The target is a bacterial protein containing a 4-oxalocrotonate tautomerase-like domain, and the sequence used here may be only one domain of it.

Target sequence: MPIVEVHLVEGAHTPTQLAGLLTGLSARYAEVLDSPLSRIRAYLTLHEPGHWSTGGEPGVPAPYFTAIVLAGRPAEQRHRLLAAFTDVVVDVLGVDREVVRGRIIQVDPDDWGIGGVPASAARRAEIAARES

The site is a surface formed by two helical stretches and the loops beside them. The binder is a nanobody of 117 residues.

Starting sequence: QVQLAESGGGLVQPGGSLRLSCSASGGDFKKYEMGWYRQAPGKQRELVASILDVGFVVTNYADSVKGRFTISRDNVEKRVYLEMNNLKPEDTAVYYCNAFGRRKHYWGQGTQVTVSS

Every structure here is predicted, and every binding outcome is computed from those structures rather than measured. Residues are numbered sequentially along each chain, not by an antibody scheme.

At the start, the binder's E33 in CDR1 hydrogen bonds to target T14 and T16, and its F100 in CDR3 rests against T14. CDR2 supplies the rest. S50 hydrogen bonds to target T16, L52 meets target Q17, and V54 reaches target D91 and V92 on the second helix. Along the first helix, binder F56 covers target G20, T23 and G24, while binder V58 lies against target T16, A19 and G20. Each step mutates the best binder so far, called the baseline.

Step 1 makes F56→L + V58→H, and the result is a large loss of predicted affinity. The variant has no reliable pose, so its contacts cannot be read. Glycines such as target G20 and G24 leave a flat patch on a helix, which a phenyl ring can cover well. Removing that ring and placing a polar histidine nearby may spoil the fit, but the two effects cannot be separated. Both mutations are dropped.

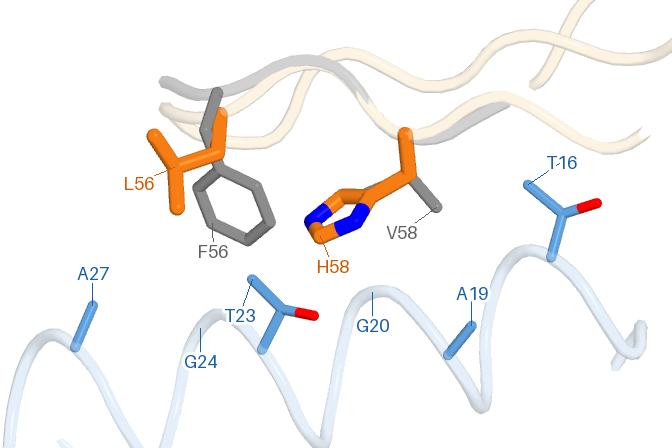
F56→L + V58→H laid onto the earlier design's pose near target T16, G20, T23 and G24, with old side chains gray, new ones orange and target residues blue. Dashes in these pictures mark polar contacts in a single prediction; only those that persist from model to model count as bonds in the text.

In step 2, the G101→R variant keeps roughly the predicted strength of the baseline. The glycine has no steady contact, and the arginine only grazes target D91 and G94, without forming a salt bridge. Elsewhere, binder E33 loses its hydrogen bond to target T16. The baseline is unchanged.

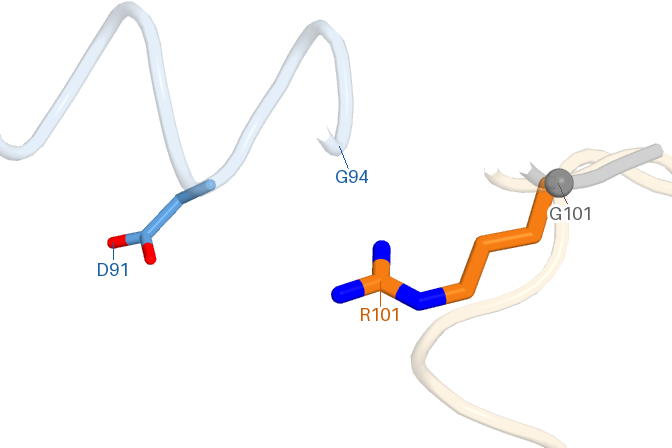
G101→R with target D91 and G94.

When R103→M is modeled in step 3, the complex is stabilized. The arginine, in CDR3, only brushes target A12 and P61, whereas methionine settles against A12. In this design, an uncharged, flexible side chain may sit more easily on the alanine's methyl group. M103 enters the baseline.

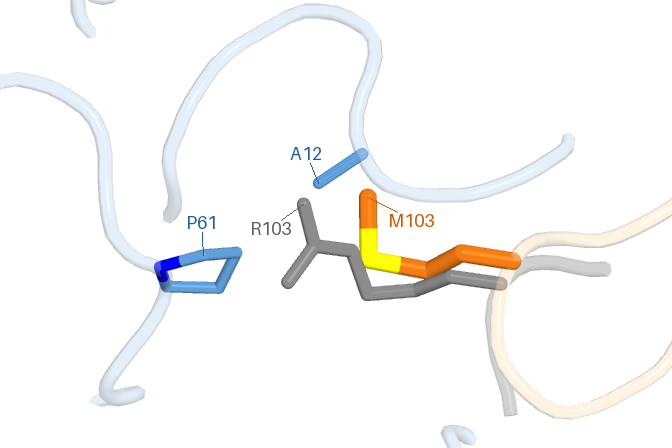
R103→M with target A12 and P61.

With S50→L + V54→F + F56→H in place for step 4, the binder is predicted to fall far short of the baseline. It can no longer be placed on the target with confidence. Leucine lacks the hydroxyl that bonded to target T16, phenylalanine needs more room than valine beside target D91 and V92, and histidine brings polarity to the flat helical patch. Any of these could be responsible, and none is kept.

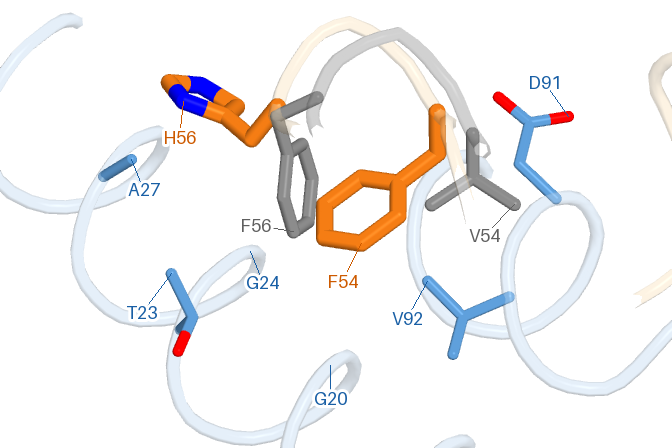
V54→F + F56→H with target G20, T23, G24, D91 and V92.

Step 5, S50→R + L52→V + F100→V, brings a large drop in predicted affinity. The original residues meet target T16, Q17 and T14 respectively, around the start of the first helix, and the variant finds no dependable pose. A long, charged arginine may crowd the serine's place, while the two valines may be too short to reach their partners. The baseline stands.

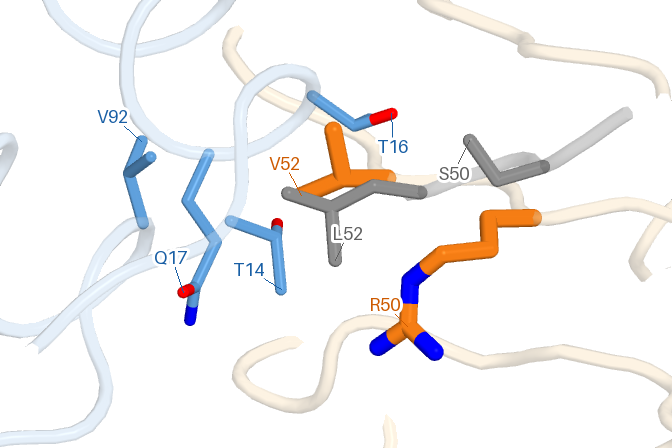
S50→R + L52→V with target T14, T16, Q17 and V92.

In step 6, the modeled interaction of the V58→I variant loses strength against the baseline. Valine rests on target T16 and G20, but with isoleucine the pose becomes uncertain. The side chain grows by only one carbon, and the contacts do not explain why that matters. Valine stays in the baseline.

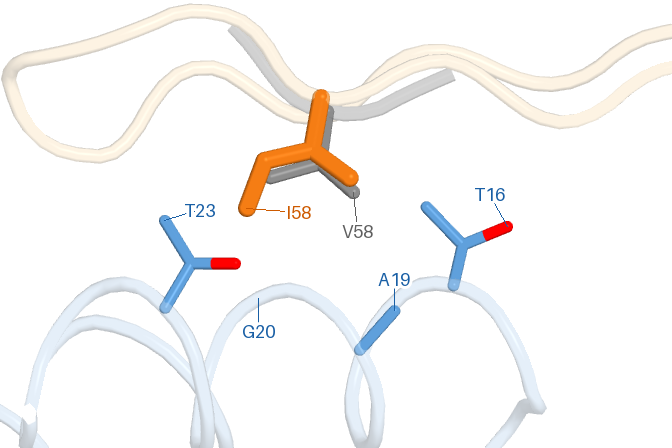
V58→I with target T16, A19, G20 and T23.

Modeling G55→L + V58→I + G101→R in step 7 gives a more stable complex. Binder G55 has no steady contact, whereas leucine at this CDR2 position lies against target V88 and V92, a nonpolar patch on the second helix. Binder I58 retains target T16 and G20 and adds T23, and binder R101 lightly touches target V90, D91 and G94. Other binder residues adjust: L52 gains target T16, F56 trades target G20 for A27, and R102 forms a salt bridge with target D96.

Earlier, V58→I alone was unfavorable and G101→R alone was about neutral. That suggests a role for the leucine, but it is not tested alone, and the mutations may depend on one another. All three are carried forward.

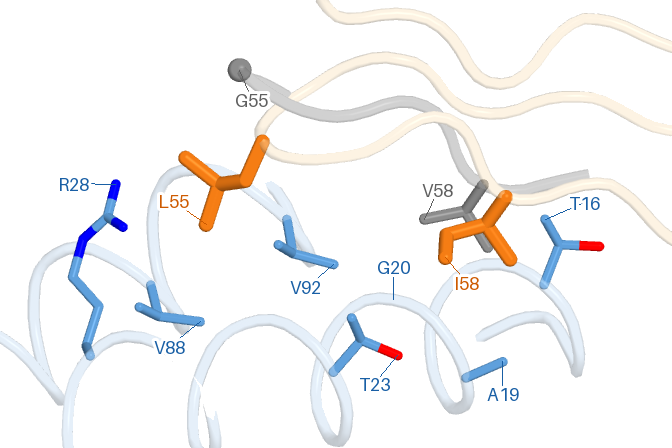
G55→L + V58→I with target T16, G20, T23, V88 and V92.

Carrying I58→H + M103→D in step 8, the binder is expected to underperform the baseline. Histidine still covers target G20 and T23, exchanges T16 for A19, and even hydrogen bonds to T23. Aspartate, however, gives up methionine's contacts with target A12 and P61 and finds no steady replacement. Either mutation could carry the cost, so a new hydrogen bond does not guarantee a better design. Neither is retained.

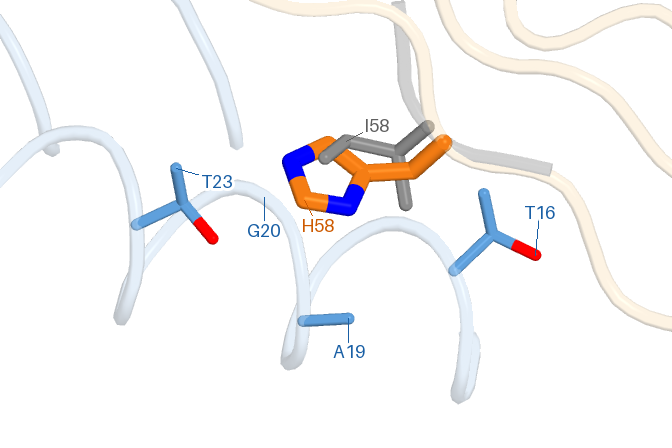
I58→H with target T16, A19, G20 and T23.

Step 9 makes F56→S, and predicted affinity falls. Phenylalanine spans target T23, G24 and A27, while serine only just reaches T23. Glycine and alanine offer little side chain of their own, so the binder probably has to supply the bulk that closes this part of the interface. F56 stays.

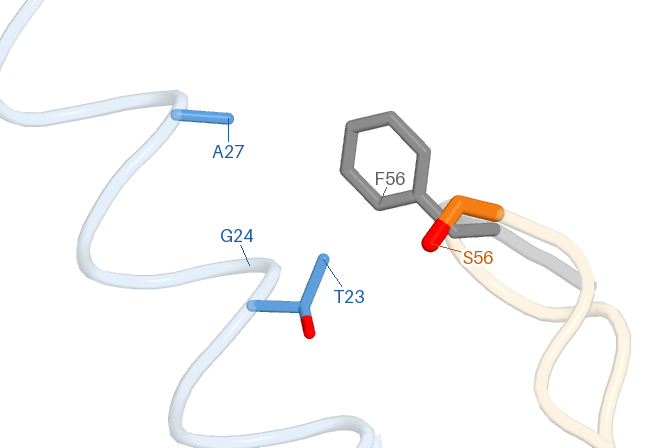
F56→S with target T23, G24 and A27.

In step 10, the interaction made by the F56→W variant is computed to be far weaker than the baseline's. Of phenylalanine's partners, tryptophan keeps only target G24. Binder L55 gains target D91, but binder L52 loses target T16 and binder F100 loses target Q17. The larger ring seems to fit poorly and disturb the wider interface. Read alongside the serine result, this suggests that the patch needs a particular size and shape, and phenylalanine is again retained.

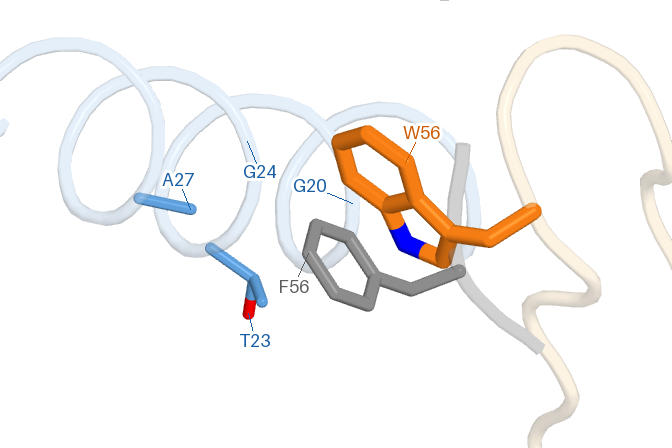
F56→W with target G20, T23, G24 and A27.

When R101→S + R102→W is modeled in step 11, the complex is strongly destabilized. Serine loses the light contacts of binder R101 with target V90, D91 and G94. Tryptophan lies against target G94 and V95, but sacrifices the hydrogen bond from binder R102 to the G94 backbone and its salt bridge with target D96. Removing both positive charges beside an acidic stretch plausibly costs more than the new packing returns. The pair is discarded.

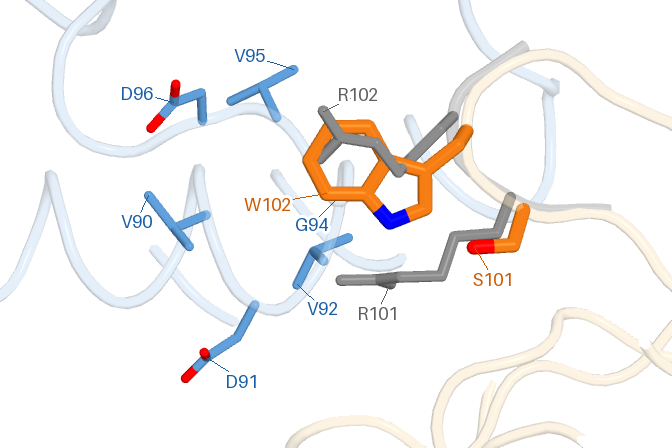
R101→S + R102→W with target V90, D91, G94, V95 and D96.

With L52→E + F100→M + R101→T in step 12, the binder is predicted to trail the baseline by a wide margin. No trustworthy pose emerges. In the baseline, binder L52 covers target T16 and Q17, and binder F100 covers target T14 and Q17. Glutamate may bury a charge there, methionine lacks the flat ring, and threonine removes a positive charge near target D91. Their individual effects are unknown, and all are dropped.

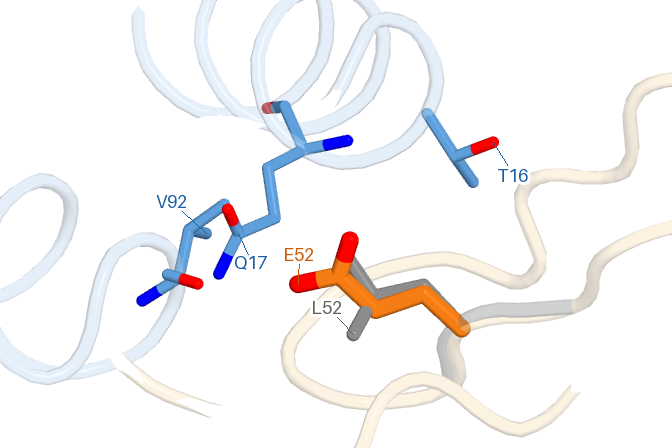
L52→E laid onto the earlier design's pose, with target T16, Q17 and V92.

Step 13, S50→N + V54→Q + R102→Q, gives a large loss of predicted affinity. The variant's placement is too uncertain to show new contacts. The mutations alter the binder's hydrogen-bond partner for target T16, its packing against target D91, and its links to target G94 and D96. Amides can form hydrogen bonds, but probably do not reproduce serine's compactness or valine's nonpolar surface, and they carry no charge. The baseline is unchanged.

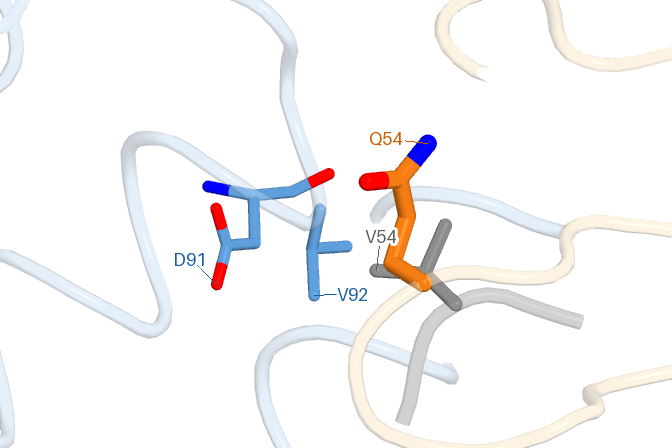
V54→Q with target D91 and V92.

In step 14, the M103→R variant holds about the same modeled strength as the baseline. Methionine contacts target A12 and P61, and the restored arginine now rests properly against P61, which it only brushed before step 3. Methionine's earlier advantage therefore seems to depend on the surrounding design. With no clear gain from reverting, M103 stays.

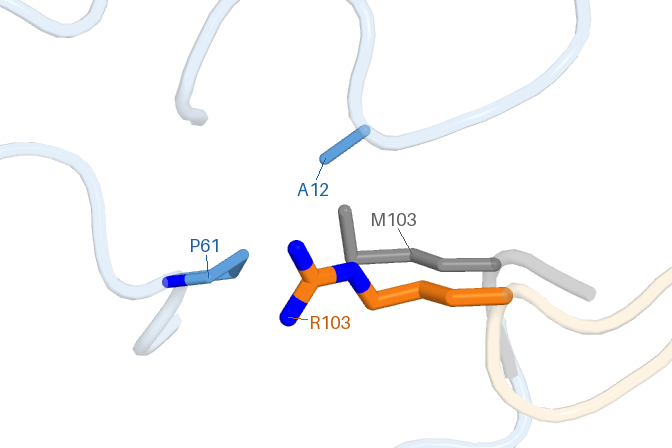
M103→R with target A12 and P61.

Modeling M34→I + R102→T in step 15 stabilizes the complex. Binder position 34, in CDR1, has no steady target contact before or after. Threonine gives up arginine's salt bridge with target D96 and its hydrogen bond to the target G94 backbone, and only skims target L93 and G94. Binder M103 also loses target P61. Meanwhile, binder R101 gains a backbone hydrogen bond to target Q17 and settles against target G94. CDR3 may be seated better overall, although neither mutation can be credited alone. Both are kept.

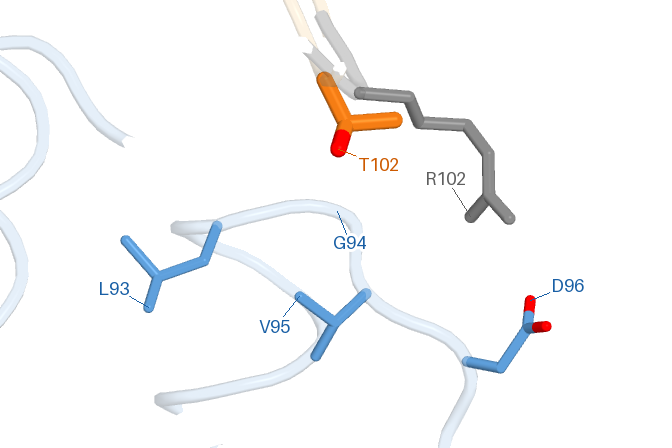
R102→T with target L93, G94, V95 and D96.

The best design overall thus carries M34→I + G55→L + V58→I + G101→R + R102→T + R103→M. It is predicted to bind far better than the starting nanobody, with moderate confidence in the modeled interface.

Final sequence: QVQLAESGGGLVQPGGSLRLSCSASGGDFKKYEIGWYRQAPGKQRELVASILDVLFVITNYADSVKGRFTISRDNVEKRVYLEMNNLKPEDTAVYYCNAFRTMKHYWGQGTQVTVSS

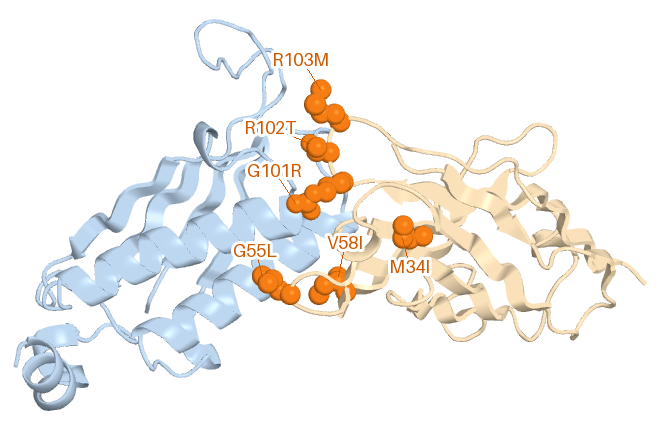
The whole final complex, with the target pale blue, the binder pale orange and side chains that differ from the start as orange spheres.

The predictions favor a binder whose CDR2 lays nonpolar side chains across both helices. The clearest preference is phenylalanine at binder position 56, over target T23, G24 and A27, where serine does worse and tryptophan far worse. Binder V54 and L55 cover the second helix around target V88, D91 and V92. Binder I58 follows the first helix, though it is favored only as part of a combination with L55 and R101. Around target T14, T16 and Q17, the best design keeps hydrogen bonds from binder E33 and the small S50, along with packing from L52 and F100. The evidence here is less direct, since E33 is never varied and the others change only in groups.

In CDR3, the predictions favor R101 in its final setting, where it hydrogen bonds to the backbone of target V90 and D91. The salt bridge from binder position 102 is dispensable when T102 arrives with I34, and position 103 accepts methionine or, in some settings, arginine. The models argue against resizing F56, removing the arginines at 101 and 102 together, pairing H58 with D103, and combinations that put bulk at binder position 50 or charged or polar groups at 52 and 54.